# Editing a minibinder against a Crenobacter DUF934 protein

The target is a DUF934 domain-containing protein from Crenobacter, possibly a single domain of it: MHNLVKEGVPAEDAWQLVREGEGELPAGDLILPLARFVSGERAPHGRTAAWFAPDDDPLAAAADVLALPLLAVDFPAFTDGRGYSVGRLLRERRAFAGELRAIGDVQRDQLHFLHQVGFDSFAIRADLNAADAAGALADFSAGCQTSWRRRQGRGLHV

The starting design is a 75-residue minibinder: GKYYALNVDLWKGDKYKRINPPKGFPKDKSGLKFGLKRFNLSDDVYVDVHFVSELSKEEAYEIAKKVYEENKDLL

Here is the predicted structure of the unmutated complex.
């Protein structure tokens, strides 16, 4: 995807998002639905990551999920706030240290709050401008990628 | 300004429930403020309100109480 914001700027994206609940997997680095990962599926050639639907339970995630290099959280509509809870719980209660990505209906107006709860990369909706959306994060440029890590170091469990 | 709860997390001890209440959403998305407010309702019960728009402390507390009362049997 080329609508990625990471470290406060538009970035190249190595990951391919898989939204289908079944079927053959393509080659490459894949972000699978959590249910497919839990069923035992892996990228046939490349790295594997997983994404949480809003009603997936981050507190029930097994150790192999938490060891993945990237976890994503889906926002089916920007009015659906469950993903903020999923992301916050992954950081605060599960101590997930990998890349935490917001996907789906992700827009400029959400980025500041998403970053505050612990998201550190943002797949901006394809019809929007990633460079413009990255401007929303410039207000805290000193700690865009590390905001949740600073909170982690100040008393949150690591 | 108007406010809308986007999600409420109810906690009792280690148990929790996420509530995504249906709400009318503002047509004008400019100037929206996203936030989280936590309310401790008793020693082992708290409610996190995820919202858009600015809420007074009193408004957010009333939302938290209402959601708890409507959903406490689910915990």
């Amino acid at each position: 995807m080329h609508n990625l914001v990471k470290e406060g700027v538009p970035a190249e994206d190595a990951w391919q998002l898989v939204r289908e609940g079944e079927g053959e997997l393509p080659a490459g680095d894949l972000i699978l639905p959590l249910a497919r990962f839990v069923s035992g599926e892996r990228a046939p050639h490349g790295r594997t990551a997983a994404w949480f639907a809003p009603d997936d339970d981050p507190l029930a995630a097994a150790a192999d999920v938490l060891a993945l290099p990237l976890l994503a959280v889906d926002f089916p509509a920007f009015t659906d706030g469950r993903g903020y809870s999923v992301g916050r719980l992954l950081r605060e209660r599960r101590a997930f240290a990998g890349e935490l990505r917001a996907i789906g209906d992700v827009q400029r107006d959400q980025l500041h709050f998403l970053h505050q709860v612990g998201f550190d990369s943002f797949a901006i909706r394809a019809d929007l401008n990633a460079a413009d959306a990255a401007g929303a994060l410039a207000d805290f440029s000193a700690g865009c990628q590390t905001s949740w890590r600073r909170r982690q170091g100040r008393g949150l469990h690591v | 300004g108007k406010y809308y709860a986007l999600n409420v997390d109810l906690w009792k001890g280690d148990k929790y429930k996420r509530i995504n209440p249906p709400k009318g959403f503002p047509k004008d998305k400019s100037g929206l403020k996203f936030g989280l407010k936590r309310f401790n309702l008793s020693d082992d019960v708290y409610v996190d309100v995820h919202f858009v728009s600015e809420l007074s402390k009193e408004e957010a507390y009333e939302i938290a109480k209402k959601v708890y009362e409507e959903n406490k049997d689910l915990l």

The site on the target is mostly helical. It combines aromatic and aliphatic residues (Leu59, Tyr84, Leu89, Phe113) with polar and charged ones (Arg82, Ser85, Arg88, Glu92, Arg93, Asp109), while a loop supplies Phe78 and Thr79. The binder approaches with four strands and a loop region. All structures and binding outcomes here are predictions from modeling, not measurements. Each design is made from the running best and compared with it.

## 1. N7V, D28K, Y46I and H50F

Together, N7V, D28K, Y46I and H50F are predicted to stabilize the complex. On strand 4, His50 lay against target Ser85 and Phe113, and the more hydrophobic Phe50 also reaches Tyr84 and Arg88. On strand 1, Val7 keeps target Gly81 but loses Arg82. Loop position 28 stays off the target, and position 46 on strand 4 gives up a faint contact with target Arg93. Binder Leu32 gains a backbone hydrogen bond to target Asp109, while binder Leu6 loses one to Gly81. Phe50 is a plausible contributor, though no edit is isolated. All four carry forward.

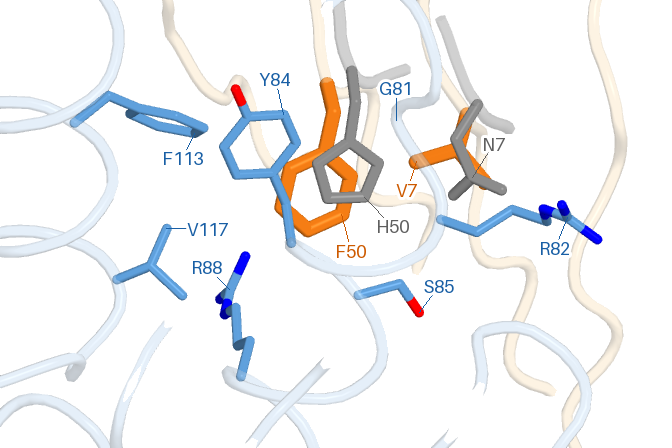
H50F and N7V near target Gly81, Arg82, Tyr84, Ser85, Arg88 and Phe113, with old side chains gray, new ones orange and target residues blue. In every panel, a dashed line is a polar contact in that particular model; the description keeps to bonds found in a majority of the models.

## 2. I19V and F39T

The pair I19V and F39T gives a better predicted binder. Both edits shrink a side chain, on strands 2 and 3 respectively, and neither position touches the target consistently before or after. The contacts do not explain the gain. This design becomes the running best.

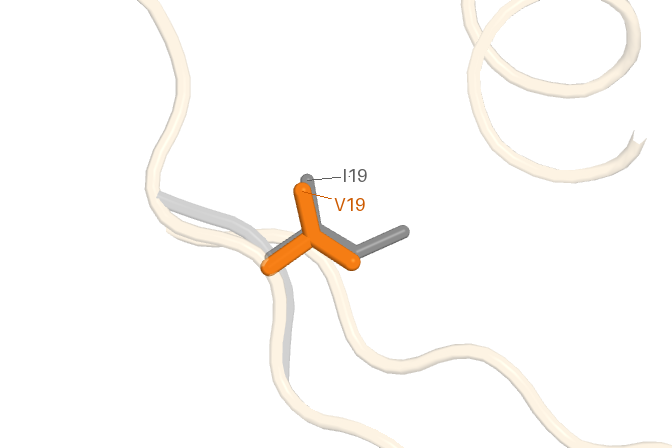
I19V, with no target residue near enough to be drawn.

## 3. F50Q

F50Q is predicted to destabilize the complex greatly. Binder Gln50 hydrogen-bonds to target Ser85 and still touches Phe113, but loses the contacts the ring made with Tyr84 and Arg88. One new hydrogen bond apparently cannot replace that broad nonpolar surface, and Phe50 stays.

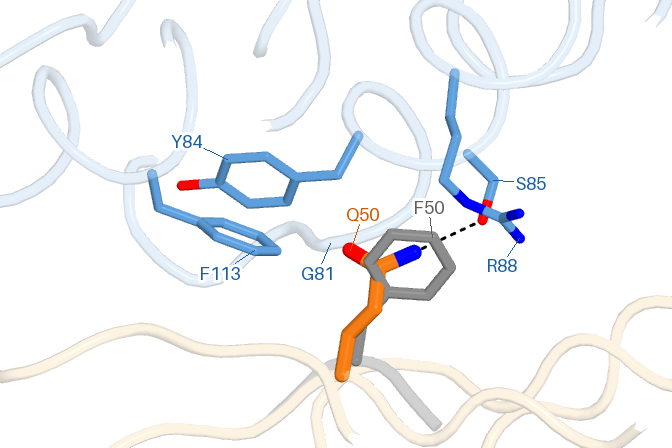
F50Q beside target Tyr84, Ser85, Arg88 and Phe113.

## 4. D9P

With D9P, the design is a far poorer predicted binder. Asp9, on strand 1, hydrogen-bonds to target Ser85, whereas the proline variant cannot be placed reliably on the target. Proline has no polar side chain and lacks the backbone NH used in strand pairing, so the damage could involve the interface, the sheet or both.

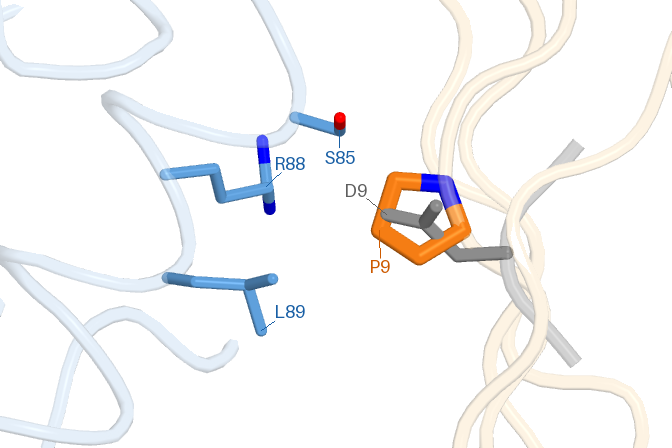
D9P near target Ser85, Arg88 and Leu89.

## 5. D9F and R18F

Combining D9F and R18F is predicted to destabilize the complex severely, leaving its arrangement uncertain. In the running best, both binder residues hydrogen-bond to target Ser85, and Arg18, on strand 2, also bonds to the backbone of target Pro54. Phenylalanine side chains can make none of these bonds. This patch probably needs polar partners, although the two losses cannot be separated.

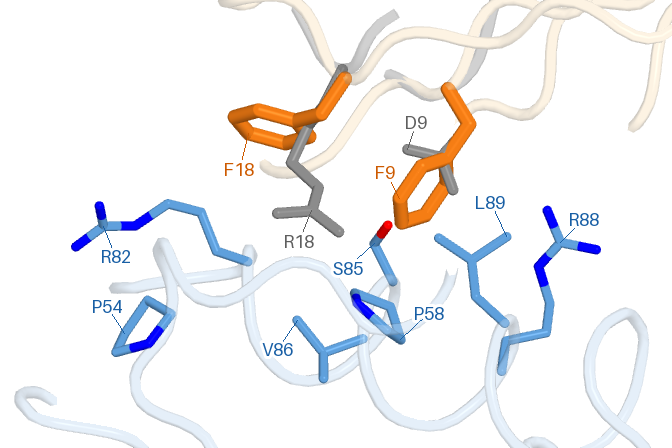
R18F and D9F laid onto the earlier design's pose, near target Pro54, Arg82, Ser85, Arg88 and Leu89.

## 6. F50D

F50D yields a much poorer predicted binder, with no dependable bound structure. Aspartate might seem a good partner for nearby target Arg88, but it removes the ring that covered Tyr84 and Phe113 and would put a charge beside them. As with glutamine, the result suggests that nonpolar coverage matters more here than polar pairing.

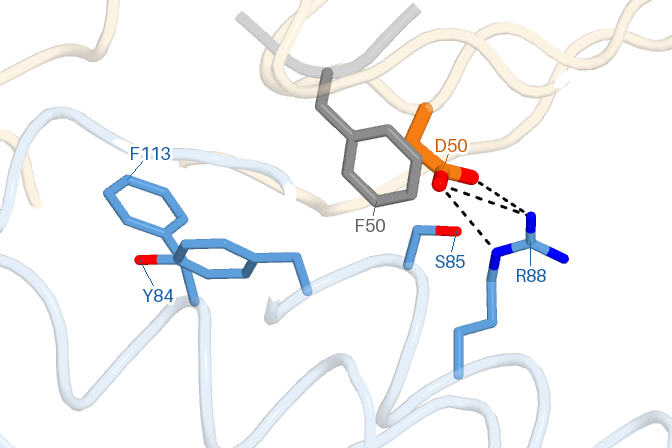
F50D among target Tyr84, Ser85, Arg88 and Phe113.

## 7. D9E, F25D, S30V and F50L

The set D9E, F25D, S30V and F50L is predicted to destabilize the complex. The binder shifts, and its longer Glu9 keeps the bond to target Ser85 while adding a salt bridge to Arg88. In the loop, Asp25 loses the phenylalanine's contacts with target Phe78 and Thr79, and Val30 loses a marginal one with Asp109. Leu50 retains target Ser85 and Arg88 but not Tyr84 or Phe113. The loss of two aromatic rings may outweigh the new charge pair.

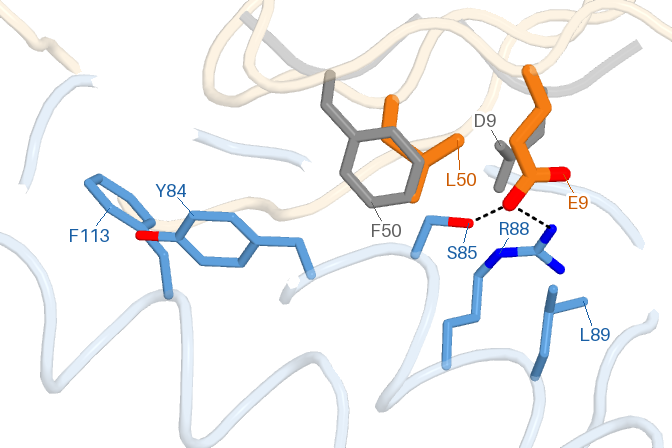
F50L and D9E near target Tyr84, Ser85, Arg88, Leu89 and Phe113.

## 8. L32M

L32M makes a poorer predicted binder. Leu32, in the binder's loop, rests against target Phe78 and Asp109 and forms a backbone hydrogen bond with the latter. Met32 keeps only Phe78. Both side chains are hydrophobic, so branched leucine may simply hold the loop in place better than flexible methionine.

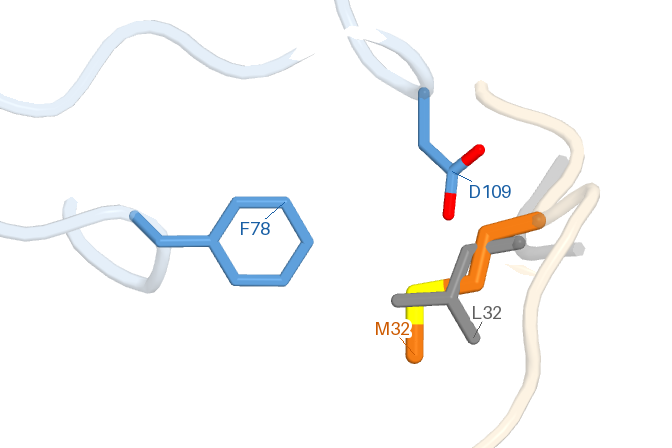
L32M beside target Phe78 and Asp109.

## 9. L6V, L32Q, I46K and D48N

Made together, L6V, L32Q, I46K and D48N are predicted to destabilize the complex sharply, and no trustworthy placement emerges. The edits shorten binder Leu6, which touched target Tyr84, and put a polar group where Leu32 met target Phe78. On strand 4, they remove the charge that paired Asp48 with target Arg88 and add a lysine at a position without lasting contact. Any of these could contribute.

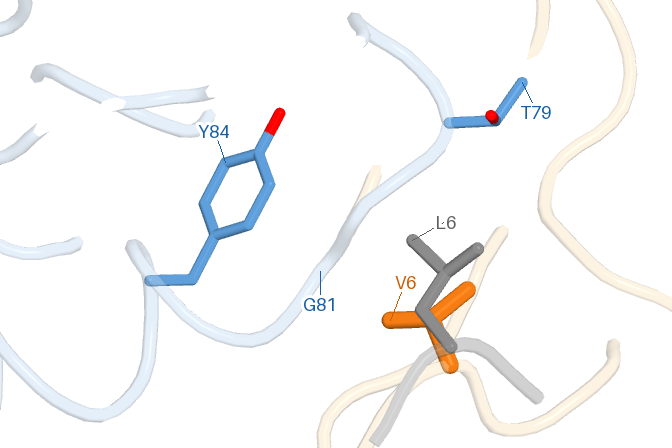
L6V near target Thr79, Gly81 and Tyr84.

## 10. R18Q, F25W, F34R and G35I

A design carrying R18Q, F25W, F34R and G35I is a far poorer predicted binder, and its position on the target is unresolved. Binder Phe34, on strand 3, sat among target Phe78, Tyr84, Asp109, Gln110 and Phe113, a largely aromatic setting that arginine may suit badly. Position 35 gains bulk beside target Phe113, as does position 25 beside Phe78, and Gln18 has less reach toward Pro54 than arginine. No single cause can be assigned.

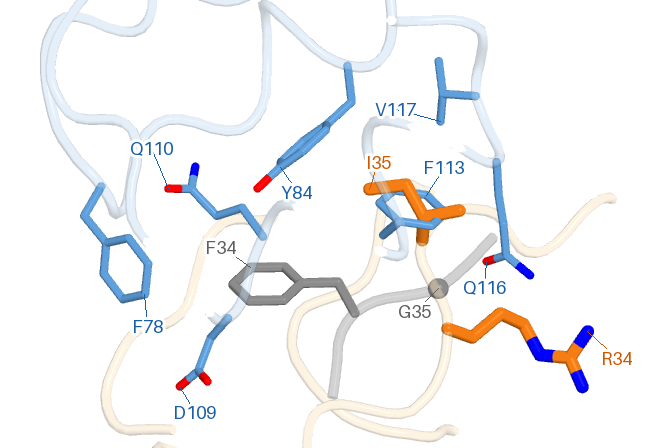
F34R and G35I laid onto the earlier design's pose, near target Phe78, Tyr84, Asp109, Gln110 and Phe113.

## 11. W11R, F25L, S30I and R38F

W11R, F25L, S30I and R38F together are predicted to cause a large destabilization, with no clear binding geometry. Binder Trp11, on strand 1, covered target Leu59, Leu89 and Arg93. Arg38, on strand 3, formed a salt bridge with target Glu92 despite lying near Arg88 and Arg93. Swapping aromatic and charged character at these positions may mismatch both patches, though the loop edits near target Phe78 and Asp109 could also matter.

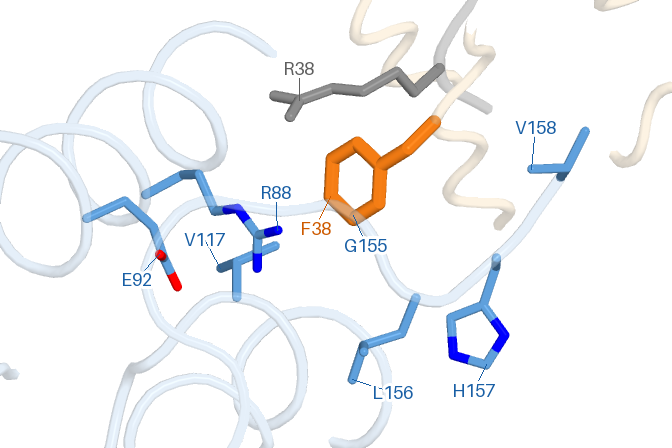
R38F near target Arg88, Glu92, Val117 and Val158.

## 12. W11R and K29P

Pairing W11R with K29P produces a much poorer predicted binder. Arg11 loses tryptophan's contacts with target Leu59 and Leu89 and brings a positive charge close to Arg93. Loop position 29 only grazes target Asp109 as either residue, but binder Leu32 loses its backbone bond there, and binder Arg18 its bond to target Ser85. Lost hydrophobic cover and charge repulsion are likely causes, although proline may also disturb the loop.

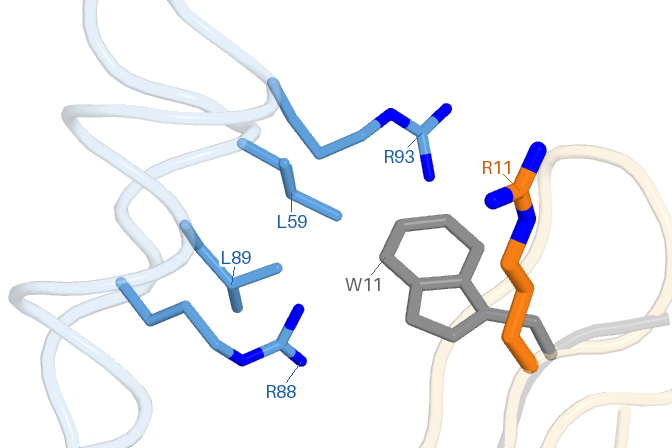
W11R beside target Leu59, Arg88, Leu89 and Arg93.

## 13. L6F, Y16N, F34I and F50Y

The combination of L6F, Y16N, F34I and F50Y is predicted to destabilize the complex heavily, and the model settles on no reliable arrangement. Binder Tyr16, on strand 2, both covered target Leu59 and Leu89 and hydrogen-bonded to Ser85, a double role for which asparagine is probably too short. The other edits all reshape side chains touching target Tyr84, so even a tyrosine at position 50 cannot be judged individually.

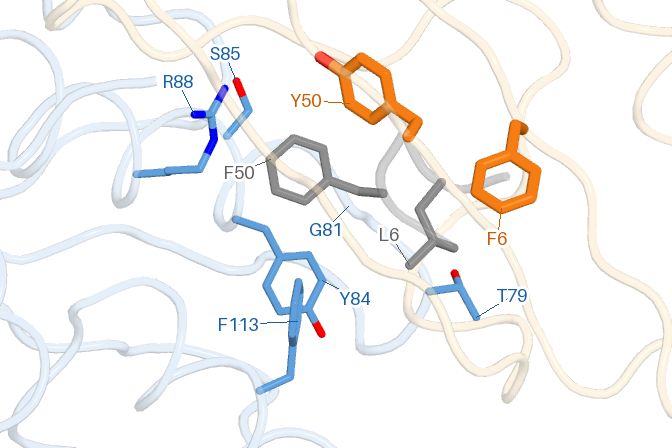
L6F and F50Y laid onto the earlier design's pose, near target Gly81, Tyr84, Ser85, Arg88 and Phe113.

## 14. R18E and F25L

With R18E and F25L, the predicted binder is far poorer, and its placement is doubtful. Glutamate reverses the charge of binder Arg18 and cannot donate a hydrogen bond to the backbone carbonyl of target Pro54. Leu25 meanwhile removes the ring that met target Phe78. Either loss could be involved.

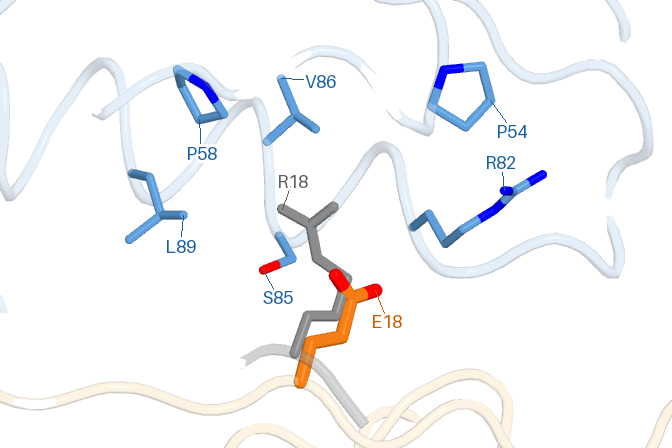
R18E near target Pro54, Arg82, Ser85 and Leu89.

## 15. A5I

A5I is predicted to stabilize the complex substantially. Position 5, on strand 1, makes no lasting target contact as either residue, but its neighbors gain some: binder Leu6 now touches target Gly81, and Val7 touches Ser85. Isoleucine favors strand conformations and may steady this part of the sheet, an indirect effect that the contacts only suggest. The edit joins the running best.

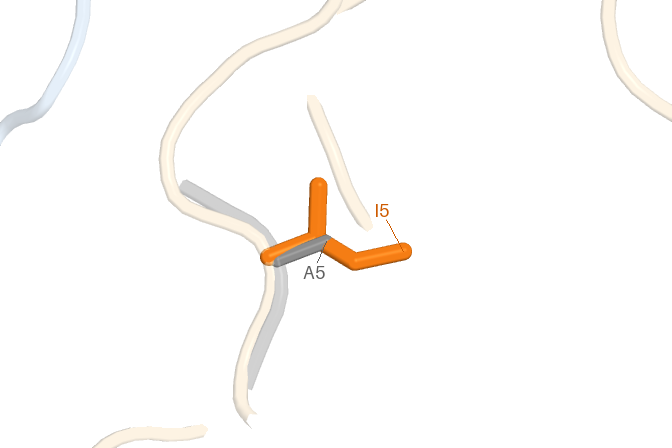
A5I, with no target residue close enough to be shown.

## 16. F25Y and G31H

The loop edits F25Y and G31H give a poorer predicted binder. Tyr25 keeps target Thr79 but loses Phe78, while His31 preserves glycine's backbone hydrogen bond to target Asp109. The lost aromatic contact is the visible difference, though replacing glycine could also strain the loop.

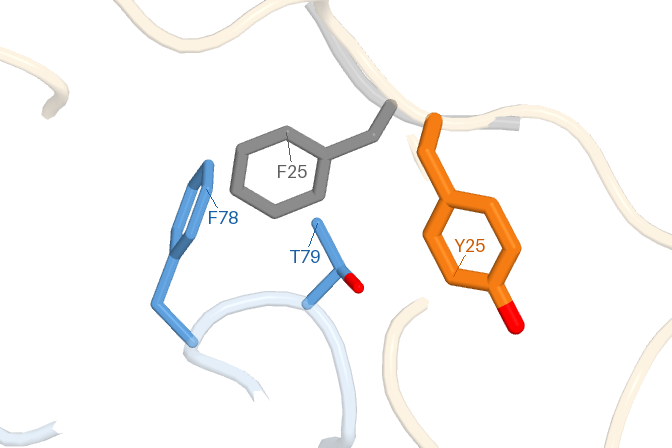
F25Y beside target Phe78 and Thr79.

## 17. F25L

On its own, F25L is predicted to destabilize the complex. Like tyrosine, Leu25 touches target Thr79 but not Phe78, and binder Val7 also loses target Ser85. Phenylalanine's particular shape therefore seems to matter. The drop is smaller than with R18E and F25L together, hinting that R18E added harm, although that design lacked Ile5.

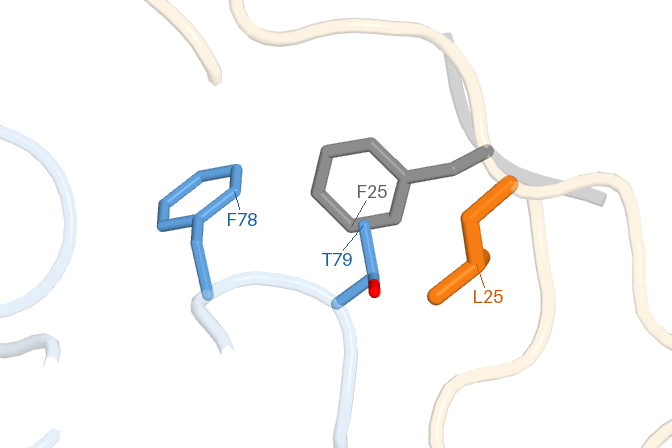
F25L next to target Phe78 and Thr79.

## 18. F34H and L36F

F34H and L36F, both on strand 3, result in a far poorer predicted binder. His34 hydrogen-bonds to target Tyr84 and still touches Phe113, but loses Phe78, Asp109 and Gln110. Phe36 meets target Arg88 and Phe113, as leucine did. Binder Leu32 also loses its hold on target Phe78 and Asp109. As at position 50, a hydrogen bond seems a poor exchange for broad contact, though the bulkier Phe36 may share responsibility.

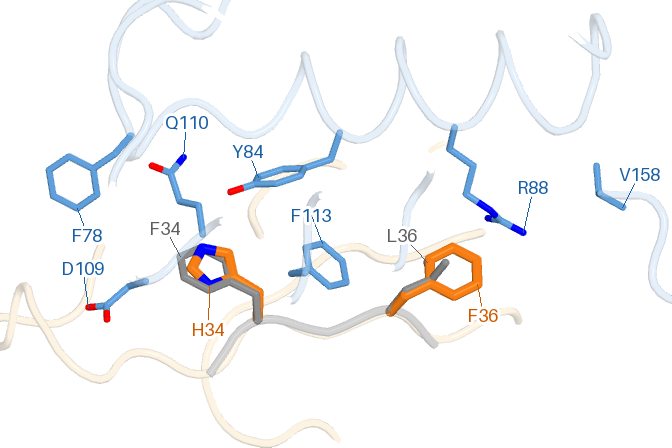
F34H and L36F among target Phe78, Tyr84, Arg88, Asp109, Gln110 and Phe113.

## The final design and what the target favors

The best overall is design 15, which carries A5I, N7V, I19V, D28K, F39T, Y46I and H50F. It is a far better predicted binder than the start, and its interface is modeled with confidence.

Its sequence is: GKYYILVVDLWKGDKYKRVNPPKGFPKKKSGLKFGLKRTNLSDDVIVDVFFVSELSKEEAYEIAKKVYEENKDLL

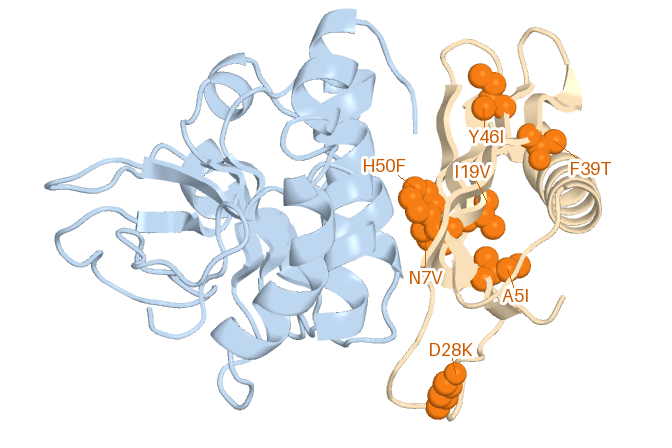
The final complex, with the target pale blue, the binder pale orange and side chains that differ from the start as orange spheres.

The predictions favor hydrophobic coverage of target Phe78, Tyr84 and Phe113 by binder Phe25, Leu32, Phe34 and Phe50, flanked by Leu6 and Leu36. Single edits support Phe25, Leu32 and Phe50 most directly. Binder Trp11 and Tyr16 provide large rings for a second patch at target Leu59 and Leu89.

Around these, the favored design keeps specific polar partners. Binder Asp9, Tyr16 and Arg18 bond to target Ser85, Arg18 reaches the Pro54 backbone, and the backbones of binder Gly31 and Leu32 engage target Asp109. Binder Asp48 and Arg38 pair with target Arg88 and Glu92, respectively, though neither is tested alone. Positions off the interface also count, above all a strand-favoring isoleucine at 5.

The predictions disfavor glutamine or aspartate at binder position 50, proline at 9, and even mild hydrophobic swaps at 25 and 32. Combined edits also warn against a positive charge at 11, replacing Arg18, and giving up the phenyl ring at 34 for a polar side chain.